# Fitting an antibody Fv to a DUF4156 domain-containing protein

A surface that sets nonpolar side chains among arginines poses two chemical problems at once. A binder must cover the nonpolar groups closely enough to displace water, yet leave charges and backbone groups either solvated or paired. The site examined here, on a DUF4156 domain-containing protein from unclassified Betaproteobacteria, presented this mixture to an antibody Fv. All structures and binding effects described below came from computation rather than measurement.

Target sequence: MYKVIPAVCLLLLSACAEPARTADSVRITFRSPGEFCEGTGRSIAIERYNMKSKGGALKEALERNNGVPVIDAITRAVYGSESKSETQAAAVGTKACLNYFRGR

Starting design: VH: EVQLVESGGGLVQPGGSLRLSCAASGFTVSDSPMHWVRQAPGKGLEWVARIDPEEDDTRYADSVKGRFTISADTSKNTAYLQMNSLRAEDTAVYYCARQPVHDDDTDDYKSYWGQGTLVTVSS VL: DIQMTQSPSSLSASVGDRVTITCRASQDIGIYGILGLAWYQQKPGKAPKLLIYWASNLASGVPSRFSGSGSGTDFTLTISSLQPEDFATYYCQQDIYYPWTFGQGTKVEIK

Here is the predicted structure of the unmutated complex.
């Protein structure tokens, strides 16, 4: 009985050439508006402040928000403030985030 | 207690117009985004429009854009939906809803809807 | 726009049964770590009532037999022990993007 020698697979589909994906990424999710606003919301406020400080326009910053309304609220608050530091911008953005969920 | 009461529904011919009203009590309409959501007979829920009074900002579903106008009158504590160029597919119960609010102290999320008003667009 | 697809469209179950309803979003709605997925209950002639917000948080006054889970694109509403008052239509909804979009509904019939 002959052993079958494996033939070289000639792949015709891009799916065979697709890079392997790892599953070791950590996904952060928040349980409440407060946790989001004090975490990722605060970090976004700082990022939008840095964009503004480099001369970025509000409309360009809003386009980065993927159409997510609370991120728009954070962005508008930071751009409309007279914040002079990341700490001030973070406070402004976090407050806007919290007020968004309070219906204010 | 928060209440929302819709009115202004009725029978109208295609191409006609109606204005729906959403009278609010228990909160001020200028403090919260207000929404209209509709439900065709035997069908699911479809979001129609939102007004954010603080930002004076409005948003519309593509199906009604250019034909419907959402507005609010703070002196009457009322939101409105002006519906023009009505079509048979606009036949639905129209609900107004306050945007859900979160109370940080109680960690409670509250949703407020009216009981709806029927709009029938038929020859 | 984000399409929300529920399964099943309807089901019939006995009092005391465990009921599971699934909802699939056409794209990831867990952006920024916000799970903008809600579940509503609607009875004939009534407005929708909020059951679950942010995928898994039970709204005030909702019985503990209701629970929600899921993330990304796949979400589940579970009724652990079905009661006669639970016959209704259930809708999932995403509220992270405009337009807000609802699933087509799942009608739950007792018996």

Binder residues are labeled heavy or light and numbered sequentially along each chain. Each trial was made on the current lead, the best design up to that point, and compared with it.

## Nonpolar contacts of CDR-H3 and the light-chain loops

Trial 1 combined heavy Val101Thr, light Asp28Ser and light Ile96Phe. The valine had rested against target Arg102, the aspartate had formed a salt bridge with target Arg27, and the isoleucine had touched target Val68. The combination was computed to be strongly unfavorable. The variant could not be placed reliably on the target, and no single substitution could be blamed.

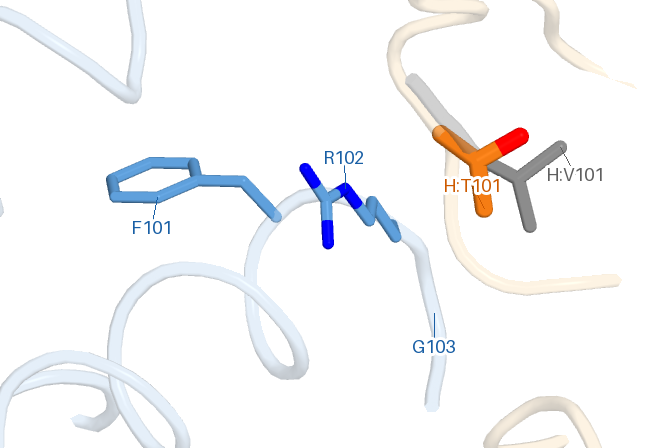
Heavy Val101Thr is shown near target Phe101, Arg102 and Gly103, with the old side chain gray, the new one orange and the target residues blue. Each close-up shows one of several predicted models, with close polar atoms joined by dashes; only those that persist from model to model count as bonds in the text.

Trial 2 changed only the valine beside target Arg102, through heavy Val101Gln. This was also computed to be strongly unfavorable, and the binding geometry was uncertain. Threonine and glutamine are both more polar than valine, so the position may have needed a compact hydrocarbon against the arginine's methylene groups.

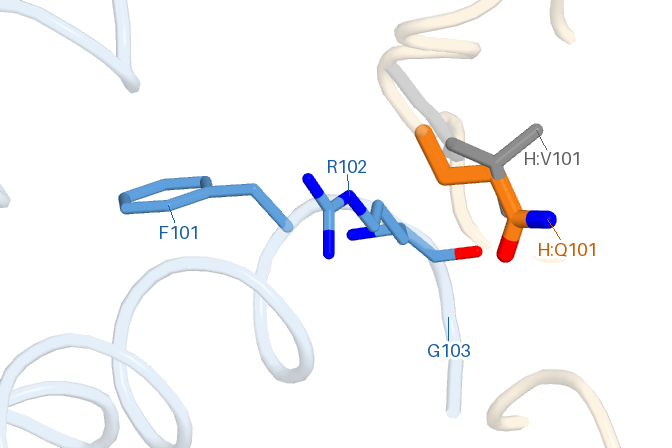
Heavy Val101Gln is overlaid on the earlier design's pose beside target Phe101, Arg102 and Gly103.

In trial 3, light Ile34Gly replaced a side chain that lay against target Phe36. The computed effect was strongly unfavorable, and the starting design remained the current lead. No dependable complex emerged, but glycine, having no side chain and a flexible backbone, may have loosened CDR-L1.

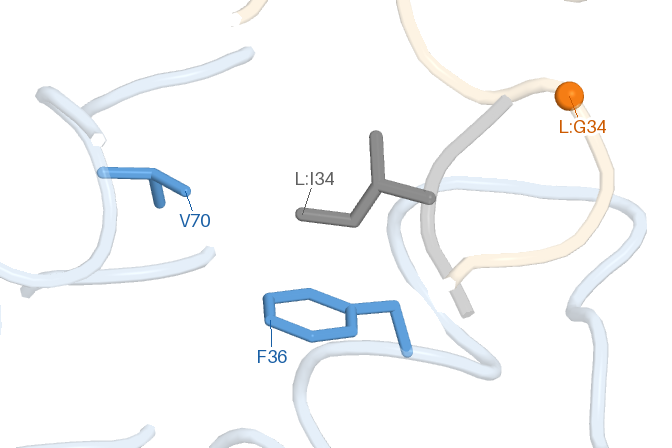
Light Ile34Gly is overlaid on the earlier design's pose with target Phe36 and Val70.

## The surface around target Arg31, Pro33 and Phe101

Trial 4 introduced light Asn57Leu in CDR-L2, where asparagine had hydrogen-bonded to the backbone of target Arg31. The substitution was computed to be favorable and entered the current lead. Leucine lay against the same arginine, whose long aliphatic stem probably suited a nonpolar neighbor.

Elsewhere, heavy Glu55 gained a salt bridge to target Arg76, and heavy Gln99 a hydrogen bond to target Tyr100. Light Asp28 lost its salt bridge, while light Tyr32 and Gly33 lost hydrogen bonds to target Asn66 and Phe30, respectively. Some of the benefit may therefore have come from a resettling of the whole interface.

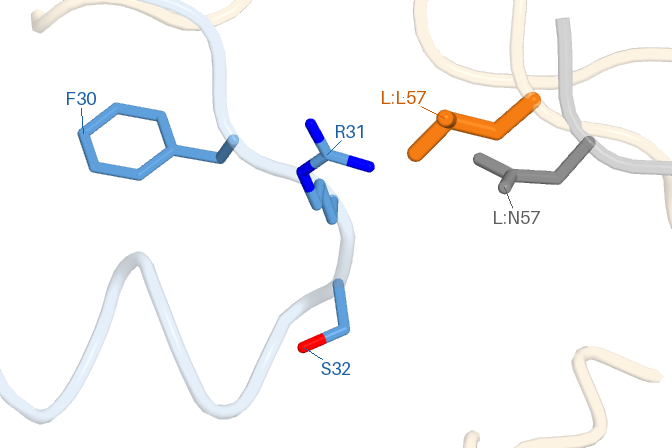
Light Asn57Leu appears beside target Phe30, Arg31 and Ser32.

In trial 5, heavy His102Phe replaced a residue that touched target Pro33 and Phe101 and shared a backbone hydrogen bond with the latter. It was computed to be unfavorable and was not kept. Phenylalanine preserved those interactions and also reached target Ser32, so the contacts did not explain the decline.

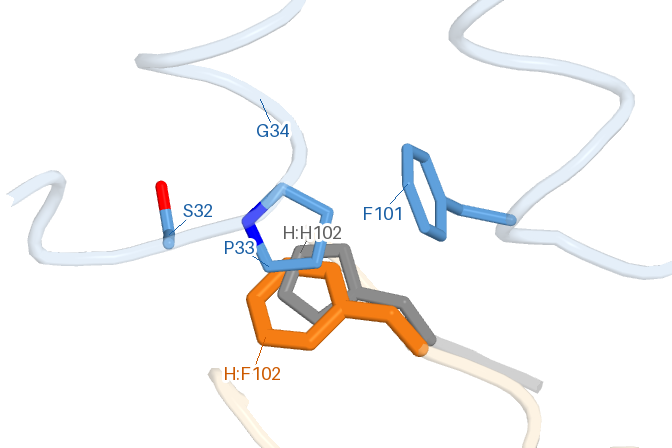
Heavy His102Phe is shown with target Ser32, Pro33, Gly34 and Phe101.

Trial 6 made heavy Tyr109Trp at a CDR-H3 position that contacted target Pro33. Computed to be favorable, this variant became the current lead. Tryptophan reached both target Pro33 and Phe101, suggesting that its broader ring covered the nonpolar patch more fully. Heavy Arg98 also gained a hydrogen bond to the backbone of target Gly103, and the light Asp28 salt bridge returned, although light Ile31 lost contact with target Val68.

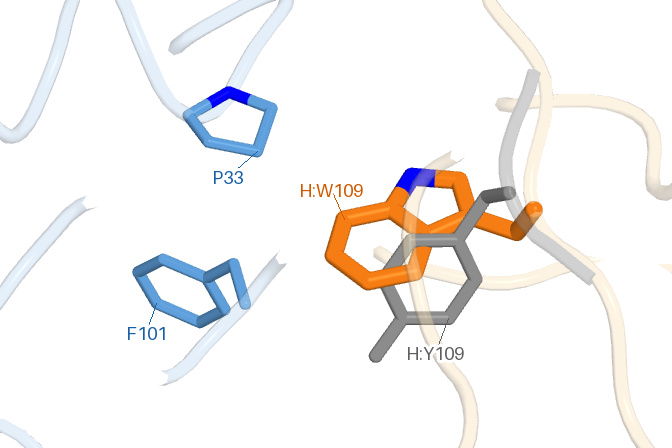
Heavy Tyr109Trp is shown with target Pro33 and Phe101.

Trial 7 tested heavy His102Pro, where histidine now touched target Pro33 and still bonded to the backbone of target Phe101. The result was computed to be strongly unfavorable. Proline kept the contact with target Pro33, but the backbone bond disappeared, plausibly because proline lacks an amide hydrogen and restricts the loop's shape. The hydrogen bonds from heavy Arg98 and Gln99 to the target were lost as well.

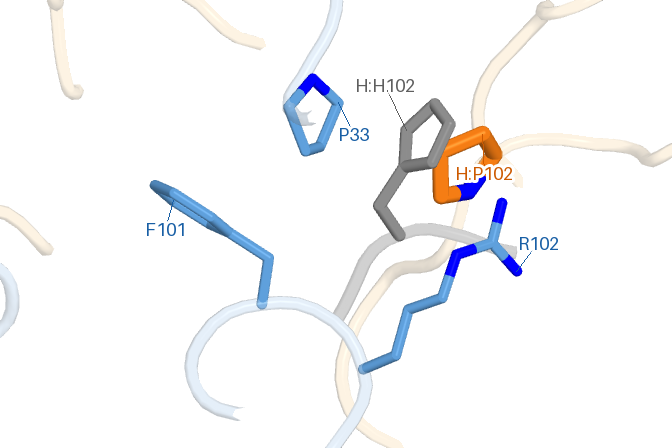
Heavy His102Pro appears with target Pro33, Phe101 and Arg102.

## CDR-L1 and the heavy-chain loops

In trial 8, light Ile31Pro altered a residue resting on target Asn66. It was computed to be roughly neutral, leaving the current lead unchanged. Proline touched target Val68 instead, perhaps trading one modest contact for another.

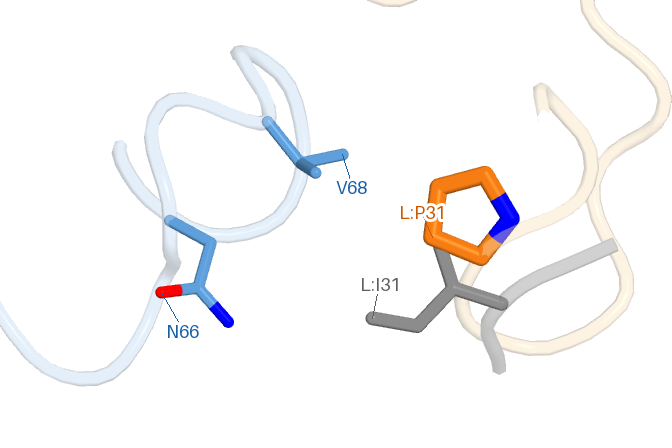
Light Ile31Pro is shown near target Asn66 and Val68.

Trial 9 combined heavy His102Phe, light Ile34Lys and light Asp95Glu. The histidine had engaged target Pro33 and the backbone of target Phe101, the isoleucine had touched target Phe36, and the aspartate had no consistent target partner. Together the substitutions were computed to be favorable, and all three were carried forward.

Phenylalanine retained the histidine's contacts and added target Ser32. Lysine exchanged nonpolar packing for a hydrogen bond to the backbone of target Ile28, while glutamate found no lasting contact. Heavy Arg50 gained packing with target Pro69 and a hydrogen bond to target Tyr100, and light Ile31 reached target Phe30. Heavy Asp31 and Arg98 lost hydrogen bonds to the backbone of target Arg104 and Gly103, respectively. No substitution could be credited separately, particularly as heavy His102Phe alone had been unfavorable in an earlier background.

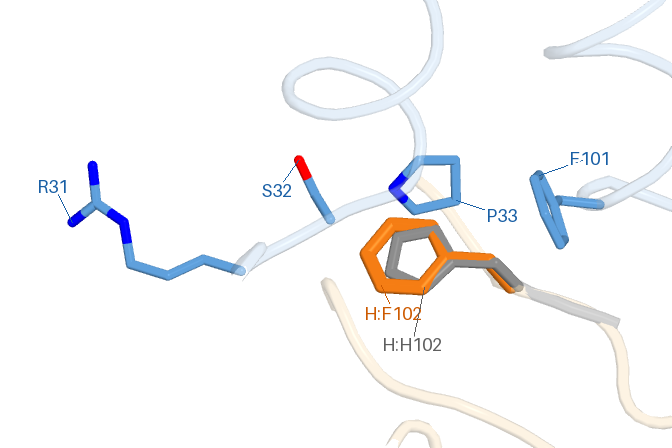
Heavy His102Phe is shown among target Arg31, Ser32, Pro33 and Phe101.

Trial 10 made heavy Pro100Ala at a residue that only grazed target Phe101. The change was computed to be unfavorable. Alanine made similarly faint contact, and heavy Asp31 no longer lay against target Arg104. The proline may have served mainly to hold CDR-H3 in shape.

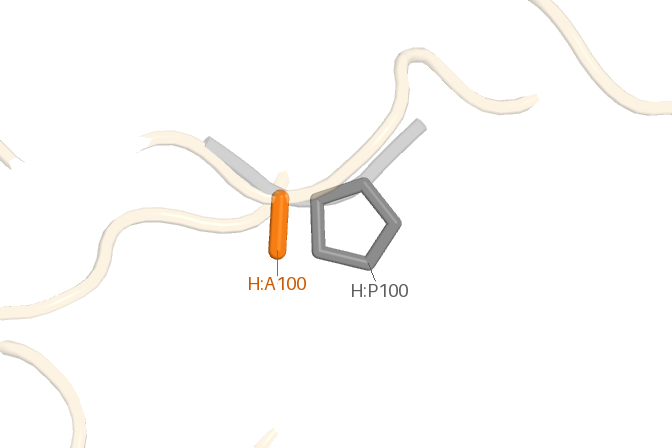
Heavy Pro100Ala is shown with no target residue close enough to be drawn.

Trial 11 brought together heavy Val29Ile, light Ile31Pro and light Ile96Leu. Heavy Val29 had no persistent target contact, light Ile31 touched target Ser25 and Phe30, and light Ile96 touched target Val68 and Pro69. This set was computed to be strongly unfavorable. Heavy Ile29 remained unengaged, light Pro31 shifted to target Leu10, and light Leu96 kept only target Val68. Light Tyr32 and Tyr97 reached target Thr40 and Asn66, respectively, but these additions apparently did not offset the lost packing.

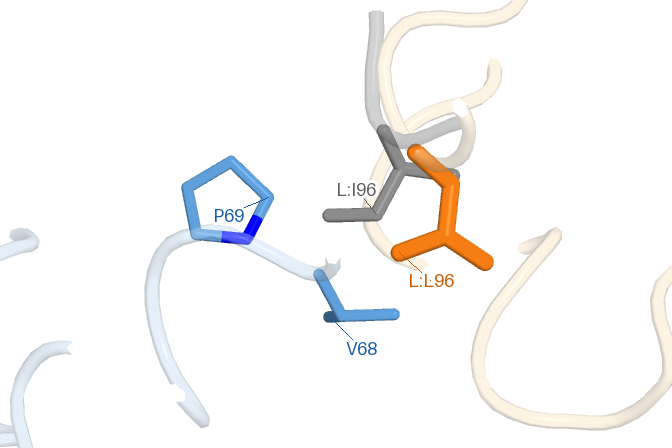
Light Ile96Leu appears beside target Val68 and Pro69.

In trial 12, heavy Glu54Ser changed a CDR-H2 residue that brushed target Arg104. The computed effect was about neutral, and the substitution was not adopted. Serine made no sustained contact, suggesting that the glutamate had contributed little despite the nearby positive charge.

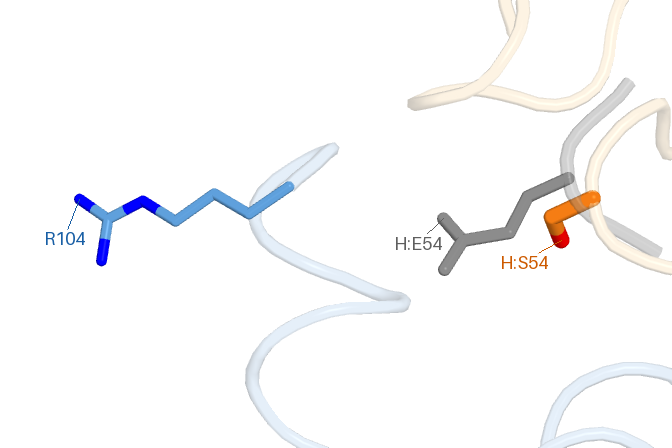
Heavy Glu54Ser is shown with target Arg104.

Trial 13 applied light Ile31Pro alone, with the isoleucine seated against target Ser25 and Phe30. Here it was computed to be strongly unfavorable. Proline merely skimmed target Ile28, although light Tyr32 again reached target Thr40. The contrast with trial 8 suggested that the isoleucine had become more important after acquiring new partners. This substitution could also have been enough to account for trial 11.

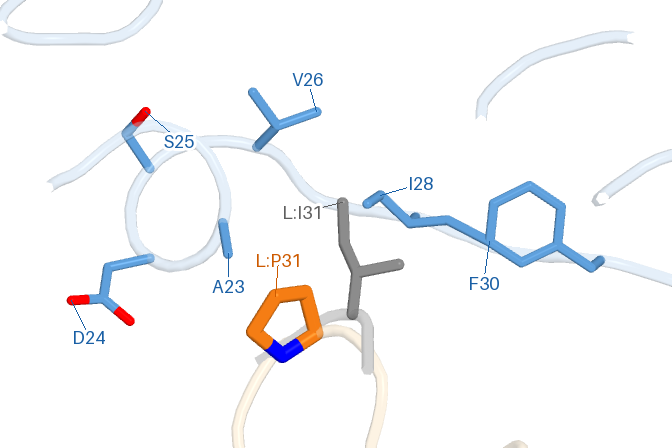
Light Ile31Pro is shown near target Ser25, Val26, Ile28 and Phe30.

## The surfaces at target Tyr100, Val68 and Pro33

Trial 14 introduced heavy Gln99Asp, where glutamine both lay against target Tyr100 and hydrogen-bonded to it. The substitution was computed to be strongly unfavorable. Aspartate scarcely reached the tyrosine, and heavy Arg50 lost its packing with target Pro69. The shorter side chain probably could not span the gap, and its charge may have been costly to shield from water.

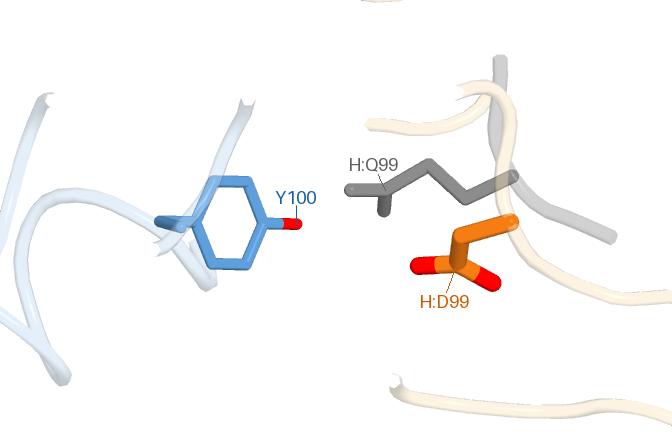
Heavy Gln99Asp appears beside target Tyr100.

Trial 15 combined light Ile29Phe, Ile31Phe and Ile96Phe. The first isoleucine had no regular target partner, the second touched target Ser25 and Phe30, and the third touched target Val68 and Pro69. The variant was computed to be strongly unfavorable. Light Phe29 stayed unengaged, light Phe31 moved to target Ile28, and light Phe96 retained only target Val68. Light Tyr32 exchanged target Val68 and Ile71 for target Thr40, and heavy Gln99 lost its packing with target Tyr100. The rings may collectively have crowded the light-chain loops.

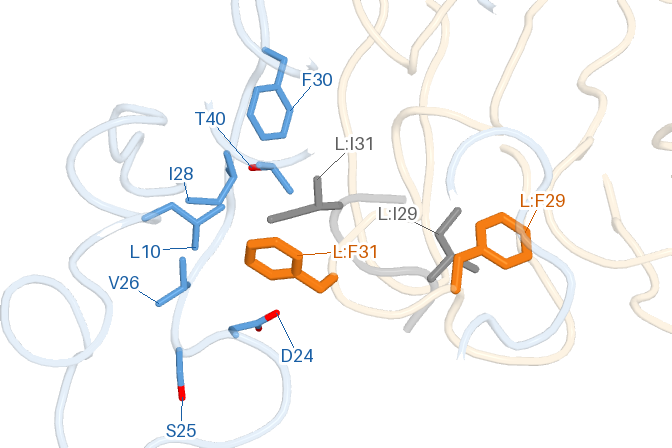
Light Ile31Phe and Ile29Phe are shown with target residues including Ser25, Ile28, Phe30 and Thr40.

In trial 16, light Gly36Leu added a side chain at a position with no stable target contact. Its effect was computed to be strongly unfavorable. Leucine made glancing contact with target Val68 and Pro69, while light Tyr97 reached target Asn66 and light Trp100 reached target Pro69. However, light Ile31 left target Phe30, and light Tyr32 left target Phe36 and Ile44. Glycine had probably provided the space or backbone geometry that seated these neighbors.

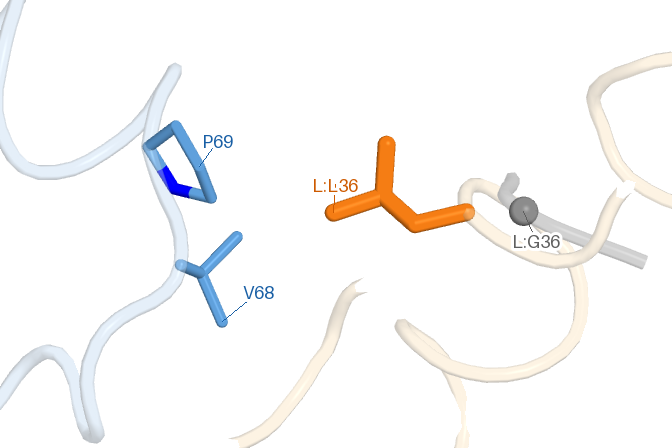
Light Gly36Leu is shown near target Val68 and Pro69.

Trial 17 made heavy Phe102Arg, replacing a residue that touched target Ser32 and Pro33 and bonded to the backbone of target Phe101. It was computed to be strongly unfavorable. No trustworthy arrangement of the complex was obtained, but a flexible cation was plausibly a poor substitute for a ring near target Arg31 and Arg102.

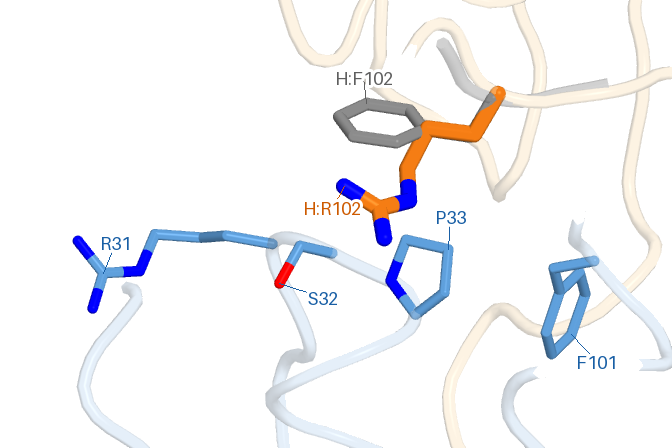
Heavy Phe102Arg appears with target Arg31, Ser32, Pro33 and Phe101.

## The interface as a whole

The best design came from trial 9 and carried heavy His102Phe and Tyr109Trp with light Ile34Lys, Asn57Leu and Asp95Glu. It was computed to be far more favorable than the start, and its interface was predicted with confidence.

Final design: VH: EVQLVESGGGLVQPGGSLRLSCAASGFTVSDSPMHWVRQAPGKGLEWVARIDPEEDDTRYADSVKGRFTISADTSKNTAYLQMNSLRAEDTAVYYCARQPVFDDDTDDWKSYWGQGTLVTVSS VL: DIQMTQSPSSLSASVGDRVTITCRASQDIGIYGKLGLAWYQQKPGKAPKLLIYWASLLASGVPSRFSGSGSGTDFTLTISSLQPEDFATYYCQQEIYYPWTFGQGTKVEIK

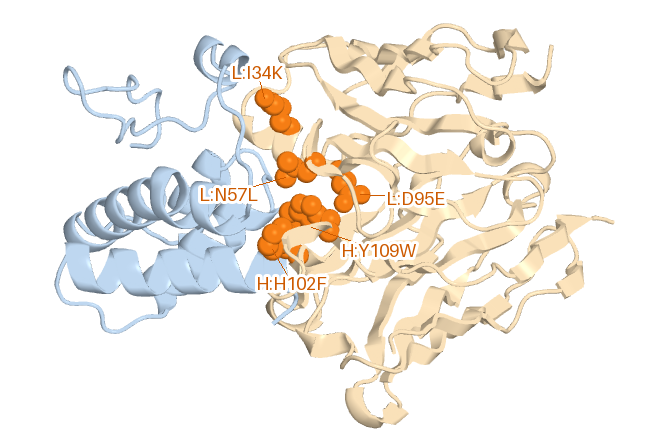
The final complex is shown with the target pale blue, the binder pale orange and the side chains that differ from the start as orange spheres.

On the heavy chain, the predictions favored tryptophan at 109 over target Pro33 and Phe101, with an aromatic residue at heavy 102 that preserved the backbone hydrogen bond. They also favored a long, neutral polar side chain at heavy 99 for target Tyr100, proline at heavy 100 and compact valine at heavy 101. Heavy Glu55 paired with target Arg76, and heavy Asp104 with target Arg102 and Arg104, although neither acid was varied.

On the light chain, the predictions favored leucine at 57 against target Arg31 and isoleucine at light 31 against target Ser25 and Phe30. Light Tyr32 and Trp54, never substituted, covered the nonpolar surface around target Phe36, while light Ile96, Tyr97 and Tyr98 covered target Val68 and Pro69. Light 34 accommodated isoleucine or, in combination, lysine.

The predictions argued against glutamine at heavy 101, aspartate at heavy 99, proline or arginine at heavy 102, and several added light-chain rings at once. They also disfavored substitutions likely to reshape CDR-L1: glycine at light 34, bulk at light 36 and, once its isoleucine lay against target Phe30, proline at light 31.